# Mutating a nanobody against an ArnR1-like winged helix domain

The target was an ArnR1-like winged helix-turn-helix domain-containing protein from Nitrososphaerota.

Target sequence: MKYRSRTDIFASILQSANNPKGVGITTIMYKSFLSHYQLKKYLSIMLENDLIKLEAEEHLYKITEKGLRFLQLFSNINELIDTTKEYNI

Starting nanobody, numbered sequentially along the chain: QVQLQESGGGLVQAGGSLRLSCAASGSTLSIYNVGWYRQAPGKEREFVAGIFTSGSTVYADSVKGRFTISRDNDTVYLQMNSLKPEDTAVYYCAAIRPYGGYAGSDDDYWGQGTQVTVSS

The two are predicted to dock like this:
């Protein structure tokens, strides 16, 4: 069974939360194809690493400057290493 | 502007199979990630299975080995085998903008849902 890498999941979560007003956890969950429990685990790691921040009173997540940098590096790596090559169907 | 229509729901005995379809009008599903979600009475809506524009797939642990998501042109399918009473729910498909693309005004699109009832 093929699983998404942690960095792929982080990128998916960050892109889902890429709104200057912030994004709720339910929206992130749907956009990233995660269960609520899986998303909570990844968000804990990402909060600790300052990739994302939580506006606690509003329960909205916002991408940080470090998170934006993460996405740029992720995109650049994918352009270099195989985003256009065919994997086994 | 994308409108999604689910089909294929119904009543089936435990151990049986159903095939759900999700089709779009007004656009093509090939440019969206497509997910299936379900909601049983009194429970939160939960992820079931998803397919990325790349063709990679993701499954919830509760359906691994029993459900298969696939794409055929502009239709996305959910083949559900070995159905259990706990699979009883309304099933929704959603079309979701992939990450790394244009972050414009496009919203996620949801179907109205189709009922799946699995009797024991």
């Amino acid at each position: 069974m093929k699983y998404r890498s942690r960095t792929d999941i982080f990128a998916s979560i960050l892109q889902s939360a890429n709104n200057p007003k912030g994004v709720g956890i339910t929206t992130i969950m749907y956009k990233s194809f995660l269960s609520h429990y899986q998303l909570k685990k990844y968000l804990s790691i990402m909060l600790e690493n300052d990739l994302i921040k939580l506006e606690a009173e509003e329960h909205l997540y916002k991408i940080t400057e470090k998170g934006l940098r993460f996405l740029q590096l992720f995109s650049n790596i994918n352009e270099l290493i195989d985003t256009t090559k065919e994997y086994n169907i | 502007q994308v409108q999604l229509q689910e089909s294929g729901g119904g009543l089936v005995q435990a151990g049986g199979s159903l095939r759900l379809s999700c089709a779009a009008s007004g656009s093509t599903l090939s440019i969206y990630n497509v997910g299936w979600y379900r909601q049983a009475p009194g429970k939160e809506r939960e992820f079931v299975a998803g397919i990325f524009t790349s063709g990679s797939t993701v499954y919830a642990d509760s359906v691994k080995g029993r459900f298969t998501i696939s794409r055929d042109n502009d239709t996305v399918y959910l083949q559900m085998n070995s159905l259990k009473p706990e699979d009883t729910a309304v099933y929704y498909c959603a079309a979701i903008r992939p990450y790394g693309g244009y972050a414009g005004s496009d919203d996620d699109y949801w179907g109205q849902g189709t009922q799946v009832t699995v009797s024991s």

Every structure and every judgement of binding here came from computation, not measurement.

## Step 1: p.Gly35Thr and p.Tyr99Asp

The starting nanobody served as the first template, the best design so far. Its Gly35, in CDR1, grazed target Phe33, and its Tyr99, in CDR3, packed against the helical target residue Gln15. Mutating them to threonine and aspartate was a predicted setback, and the template was kept.

No reliable pose emerged. Crowding at position 35 or loss of the ring at position 99 could have been responsible.

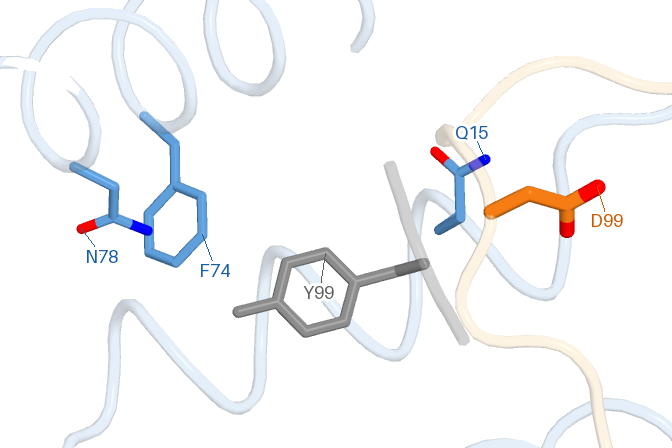
p.Tyr99Asp laid onto the earlier pose, with the old side chain in gray, the new one in orange and target Gln15, Phe74 and Asn78 in blue. The close-ups each come from a single predicted structure, whose polar contacts are dashed; the text follows the consensus of the predictions, so the two can differ.

## Step 2: p.Asp108Thr

Asp108, near the end of CDR3, lay against Lys31 on a target helix. The computed verdict on p.Asp108Thr was beneficial, and this variant became the template.

Thr108 only brushed Lys31. Removing an acid beside a lysine might have seemed costly, and the contacts did not explain the gain.

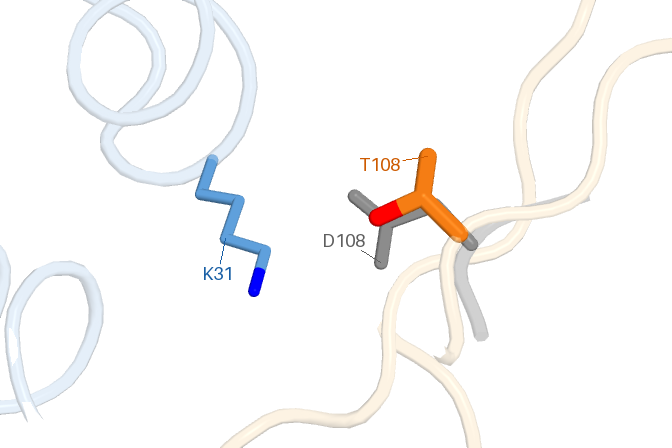
p.Asp108Thr with target Lys31.

## Step 3: p.Gly50Asp

Gly50, in CDR2, sat at the edge of contact with Phe33, a target loop residue. p.Gly50Asp rendered the binder far less potent in the prediction and was dropped.

The variant could not be placed with confidence. Glycine probably left room for the target's ring, whereas aspartate brought bulk and charge to a hydrophobic spot.

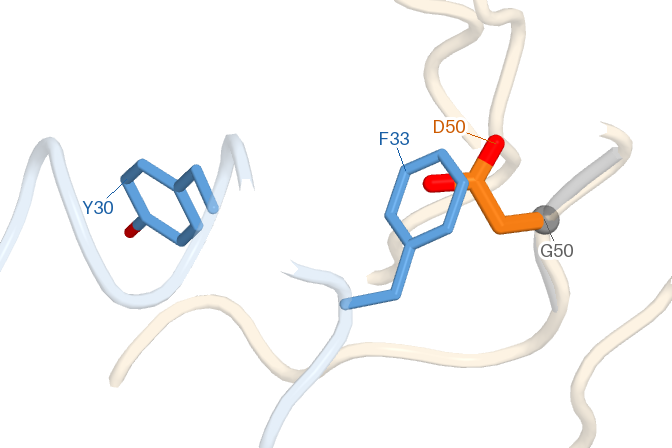
p.Gly50Asp laid onto the earlier pose, with target Tyr30 and Phe33.

## Step 4: p.Asn33Gly

The nanobody's Asn33, in CDR1, lightly touched target Phe33. Compared with the template, p.Asn33Gly ranked lower for predicted binding and was set aside.

Again there was no trustworthy pose. Slight as its contact was, a side chain here may have helped shape the binding surface or restrain the loop.

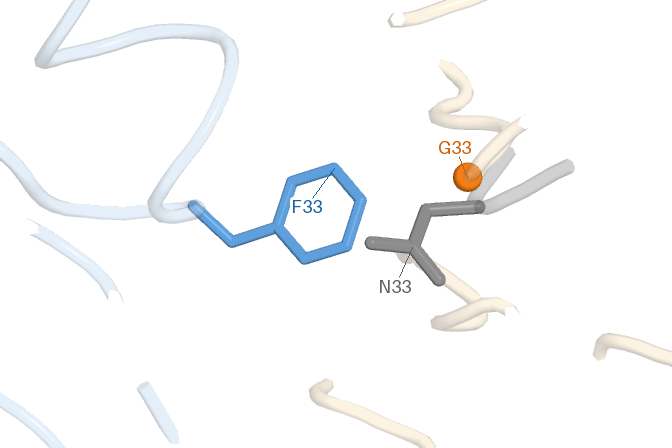
p.Asn33Gly with target Phe33.

## Step 5: p.Val58Ile

Val58, in CDR2, packed against target Arg4 and Phe33. The computed binding call for p.Val58Ile was a loss, so valine stayed.

Ile58 kept both partners and also reached Tyr87, Asn88 and Ile89 in the target's C-terminal tail, while the nanobody's framework Tyr37 gained packing against target Phe33. These additions did not account for the result, a reminder that more contact need not mean a better interface.

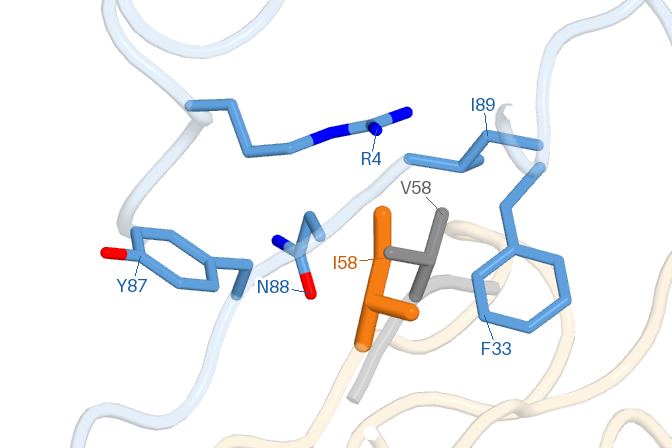
p.Val58Ile with target Arg4, Phe33, Tyr87, Asn88 and Ile89.

## Step 6: p.Gly35Ser and p.Gly50Thr

Gly35 in CDR1 and Gly50 in CDR2 both skimmed target Phe33. With serine and threonine in their places, predicted binding went far down, and neither mutation was kept.

No dependable pose was found. The effects could not be separated, but together with steps 1 and 3, the result suggested that Phe33 needed the space these glycines left open.

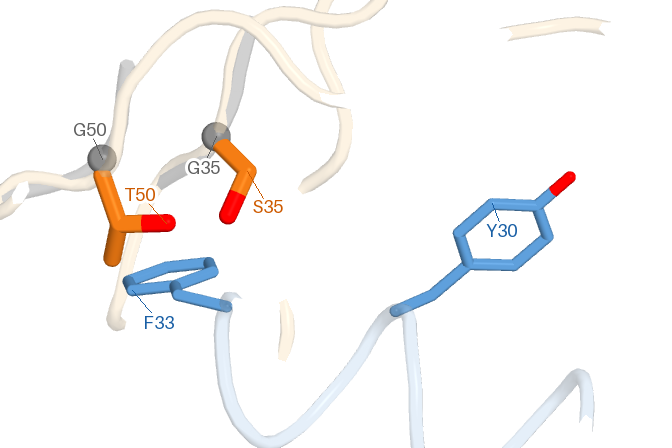
p.Gly50Thr and p.Gly35Ser laid onto the earlier pose, with target Tyr30 and Phe33.

## Step 7: p.Gly104Glu

Gly104, in CDR3, made glancing contact with the target loop formed by Asn18, Asn19 and Pro20. p.Gly104Glu was predicted to be a wash, and the template stood.

Glu104 found no lasting partner on the target. It presumably faced solvent, where a charge cost little and offered little.

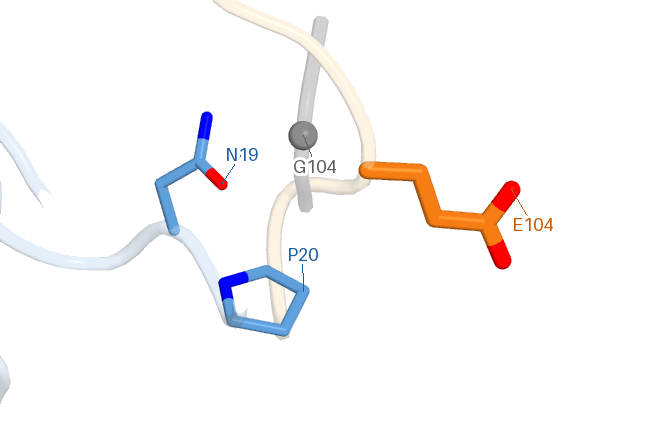
p.Gly104Glu with target Asn19 and Pro20.

## Step 8: p.Phe52Tyr

Phe52, in CDR2, packed against target Phe33. The computed verdict on p.Phe52Tyr was strongly beneficial, and it entered the template.

The pose shifted. Tyr52 kept the contact with Phe33, hydrogen-bonded to target Arg4 and packed against target Asn88, which the nanobody's Pro98 now met as well. Tyrosine probably suited this site because it preserved the ring for the aromatic neighbour while adding a hydroxyl for the polar one.

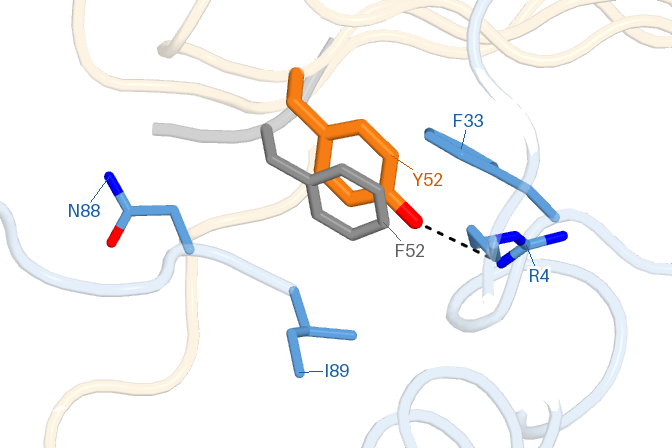
p.Phe52Tyr with target Arg4, Phe33, Asn88 and Ile89.

## Step 9: p.Asn33Asp

In the new pose, the nanobody's Asn33 brushed target Phe33, Asn88 and Ile89. p.Asn33Asp left the binder far less potent by prediction and was discarded.

Asp33 retained only a faint touch on Phe33, and the pose moved. Nanobody Tyr52 and Pro98 lost target Asn88, and Tyr59 lost target Met1. New hydrogen bonds from Ser56 and Thr57 to the backbone of target Lys85, and Phe47 packing on target Ile89, did not compensate. Aspartate matches asparagine in size, so its charge or its lack of a side-chain hydrogen-bond donor was the likely problem.

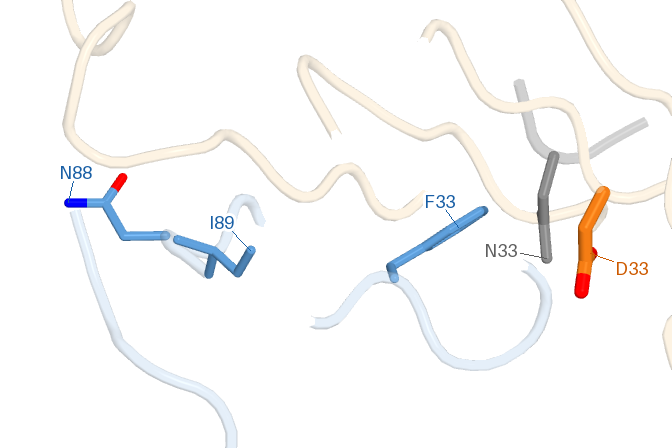
p.Asn33Asp with target Phe33, Asn88 and Ile89.

## Step 10: p.Ser54Asp

Ser54, in CDR2, just reached Lys85 in the target's tail. Set against the template, p.Ser54Asp ranked far lower for predicted binding and went no further.

Asp54 made a hydrogen bond involving backbone with target Thr84, but the pose shifted, and Tyr52 and Pro98 again lost target Asn88. The acid may have drawn the tail into a less favourable arrangement, despite the nearby lysine.

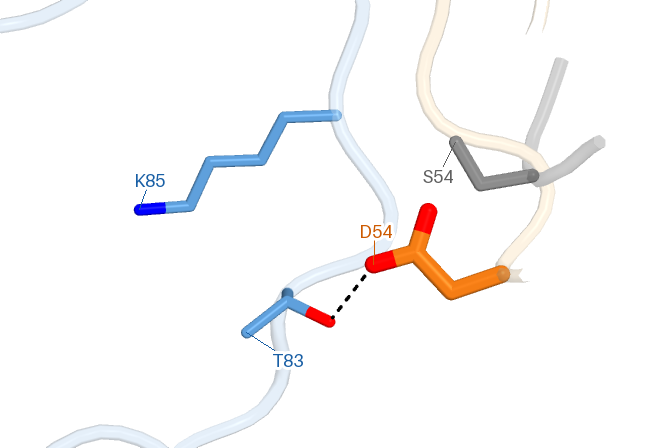
p.Ser54Asp with target Thr83 and Lys85.

## Step 11: p.Thr57Pro and p.Gly100Arg

Thr57, in CDR2, grazed target Lys2, while Gly100, in CDR3, had no consistent contact. The computed call for p.Thr57Pro with p.Gly100Arg was a gain, and both joined the template.

Neither new residue touched the target steadily, so contacts offered no explanation. Introducing proline and replacing glycine can each stiffen a loop, but neither mutation was tested alone.

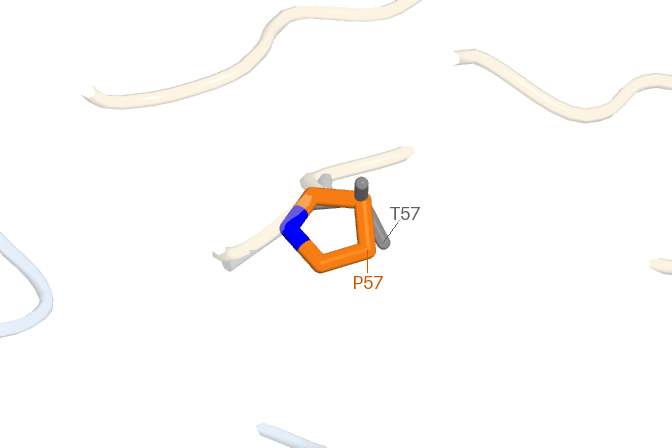
p.Thr57Pro, with no target residue close enough to draw.

## Step 12: p.Ser56Gly

Ser56, in CDR2, packed against Glu86 and Tyr87 of the target's tail. With p.Ser56Gly, predicted binding went down, and serine was retained.

Gly56 had no persistent contact, and Tyr52 lost its packing on target Asn88. The small serine side chain seemed to help hold the tail along CDR2.

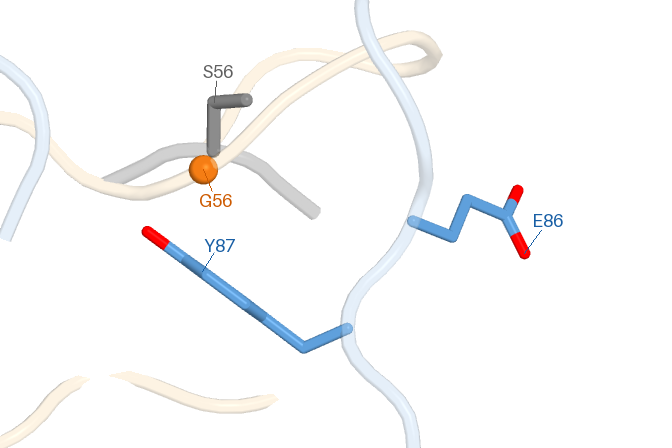
p.Ser56Gly with target Glu86 and Tyr87.

## Step 13: p.Ala103Asn

Ala103, in CDR3, lightly touched target Asn19. p.Ala103Asn was a predicted improvement and was carried forward.

Asn103 formed a backbone-to-backbone hydrogen bond with target Asn18. Neighbouring Tyr102 gained packing against target Asn18, Asn19 and the strand residue Ile63, although Tyr99 gave up a hydrogen bond to Asn18. Since the new bond used the main chain, asparagine probably acted by favouring a loop conformation that seated Tyr102.

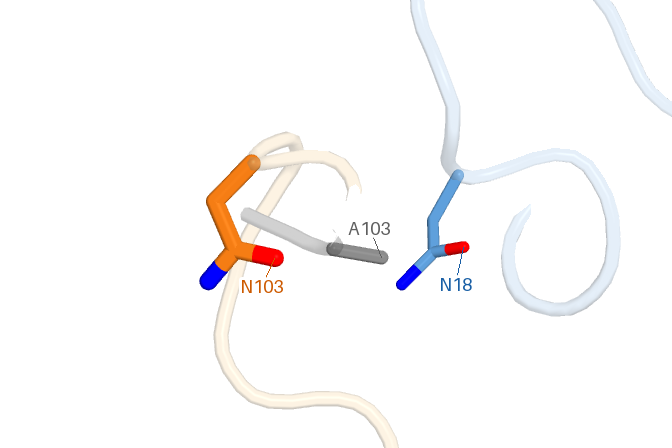
p.Ala103Asn with target Asn18, the old binder laid onto the new pose.

## Step 14: p.Asn103Gln and p.Asp106Ser

Within CDR3, Asn103 held its backbone bond to target Asn18, and Asp106 skimmed target Lys31. The computed verdict on p.Asn103Gln with p.Asp106Ser was strongly detrimental, leaving the template unchanged.

Gln103 merely grazed Asn18, and Tyr102 lost its packing on target Asn18, Asn19 and Pro20. Ser106 touched Lys31 as lightly as aspartate had. The longer glutamine may have undone the loop geometry, though a contribution from the lost charge could not be excluded.

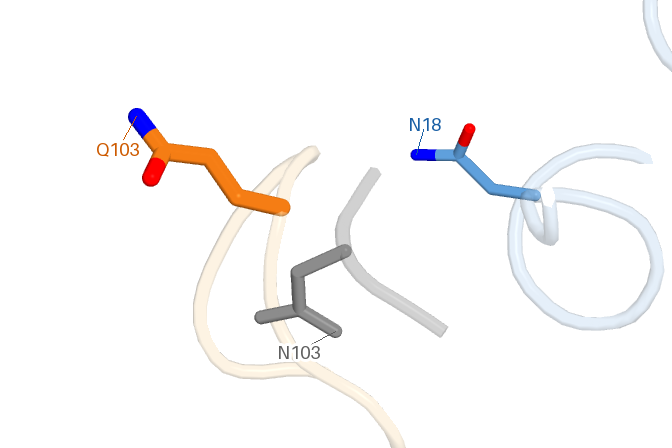
p.Asn103Gln with target Asn18.

## Step 15: p.Asn33Phe and p.Tyr99Phe

By now, Asn33 in CDR1 hydrogen-bonded to the backbone of target Asn88. Tyr99 in CDR3 packed against target Gln15 and Asn18 and shared a main-chain hydrogen bond with target Ile89. Mutating both to phenylalanine made the binder far less potent in the prediction, and the pair was rejected.

No convincing pose remained. A bulky ring at position 33 could have crowded the tail, or Tyr99 could have needed its hydroxyl; this step could not distinguish the two.

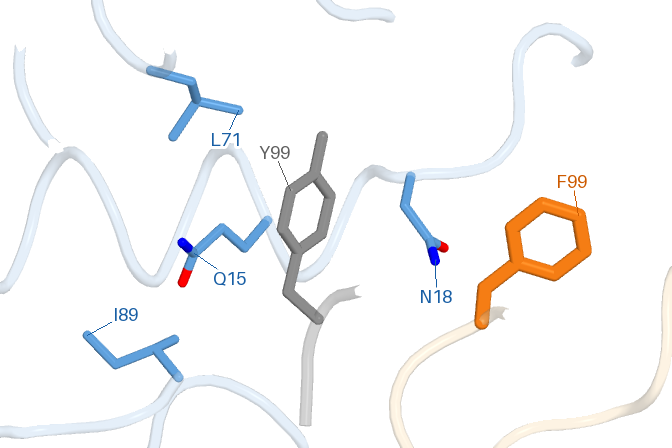
p.Tyr99Phe laid onto the earlier pose, with target Gln15, Asn18, Leu71 and Ile89.

## Step 16: p.Ile51Leu

Ile51, in CDR2, had only marginal contact with target Phe33. Relative to the template, p.Ile51Leu ranked far lower for predicted binding and was not adopted.

Leu51 touched Phe33 just as faintly, but framework Phe47 lost target Leu34, and Tyr102 lost target Asn18 and Asn19. Position 51 usually points into a nanobody's core, so the altered branching may have disturbed the support beneath the binding surface.

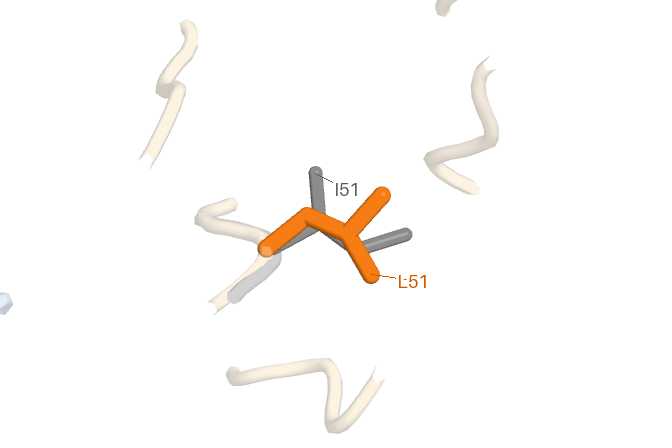
p.Ile51Leu, with no target residue near enough to be shown.

## Step 17: p.Tyr102Val

Tyr102, in CDR3, packed against target Asn18, Asn19, Pro20, Ile63 and Leu68. The computed call for p.Tyr102Val was a large loss, so tyrosine remained.

Val102 only brushed Asn18. Contacts with the target's tail also changed: Ser54 and Ser56 gained hydrogen bonds to Asn88, but Ser54 lost its bond to the Glu86 backbone, and Tyr52 and Ser56 came off Tyr87. Valine was probably too short to span the patch that the ring had covered.

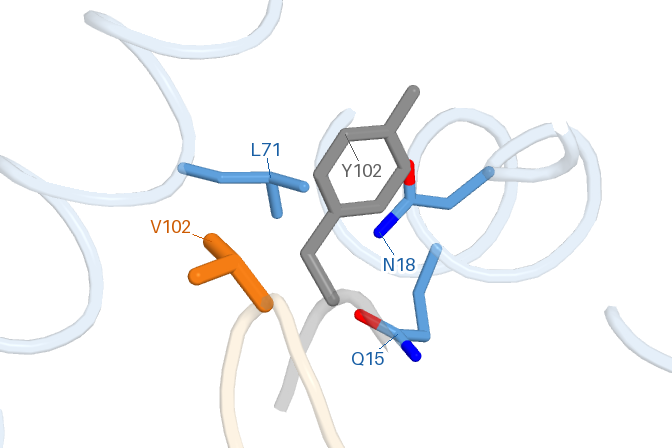
p.Tyr102Val with target Gln15, Asn18 and Leu71, the old binder laid onto the new pose.

## Step 18: p.Asn33Ser

The template's Asn33 still hydrogen-bonded to the backbone of target Asn88. With p.Asn33Ser, predicted binding stayed about flat, and the template was kept.

Ser33 lacked that bond and only grazed target Phe33, Asn88 and Ile89, while the nanobody's Pro98 gained packing on Ile89. The bond thus appeared dispensable. Across the variants at this position, a small, uncharged polar side chain seemed to be what mattered.

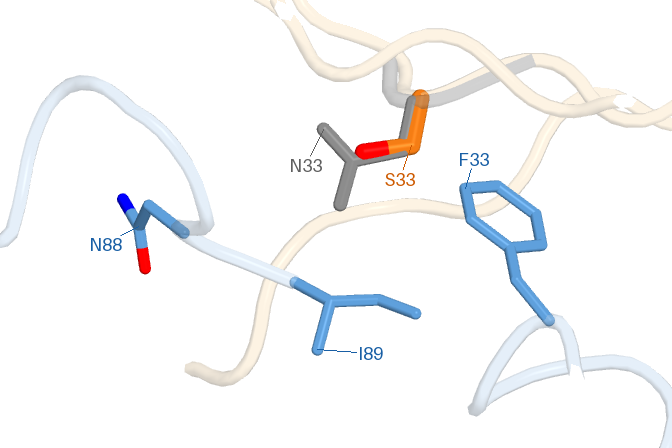
p.Asn33Ser with target Phe33, Asn88 and Ile89.

## The final design

The best design was the template from step 13, carrying p.Phe52Tyr, p.Thr57Pro, p.Gly100Arg, p.Ala103Asn and p.Asp108Thr. Its predicted binding ranked far above that of the starting nanobody, and its interface was modelled with confidence.

Final sequence: QVQLQESGGGLVQAGGSLRLSCAASGSTLSIYNVGWYRQAPGKEREFVAGIYTSGSPVYADSVKGRFTISRDNDTVYLQMNSLKPEDTAVYYCAAIRPYRGYNGSDDTYWGQGTQVTVSS

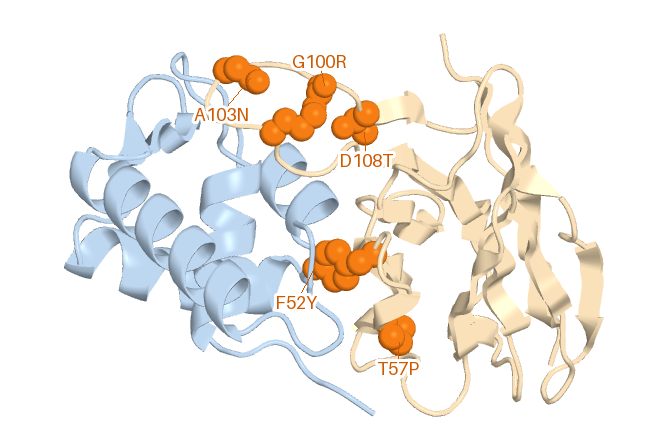
The final complex, with the target in pale blue, the binder in pale orange and the side chains that differ from the start as orange spheres.

## What this target wants from a binder

The predictions favoured a binder that surrounded target Phe33 while leaving it room. The nanobody's Phe47, Tyr52 and Val58 supplied the packing, with glycines at positions 35 and 50. Tyrosine at 52 gave the largest predicted gain, offering both a ring and a hydrogen bond to target Arg4. Framework Tyr37, Arg45 and Trp110 covered target Tyr30, and Ile96 met target Lys31, although none of these was mutated.

Along the target's tail, from Glu86 to Ile89, the models preferred small, neutral polar side chains: serine at nanobody positions 54 and 56, and asparagine or serine at 33. At the target's Asn18 loop, they favoured a large aromatic at 102 and asparagine at 103, with Tyr99 bridging from target Gln15 to the tail. Thr108 and the Pro57 and Arg100 pair also helped, for reasons the contacts did not show.

The predictions argued against aspartate at 33, 50 or 54, filling the space beside target Phe33, stripping the side chain from 33 or 56, and shrinking Tyr102. Even the conservative swaps of Ile51 to leucine and Val58 to isoleucine lowered predicted binding.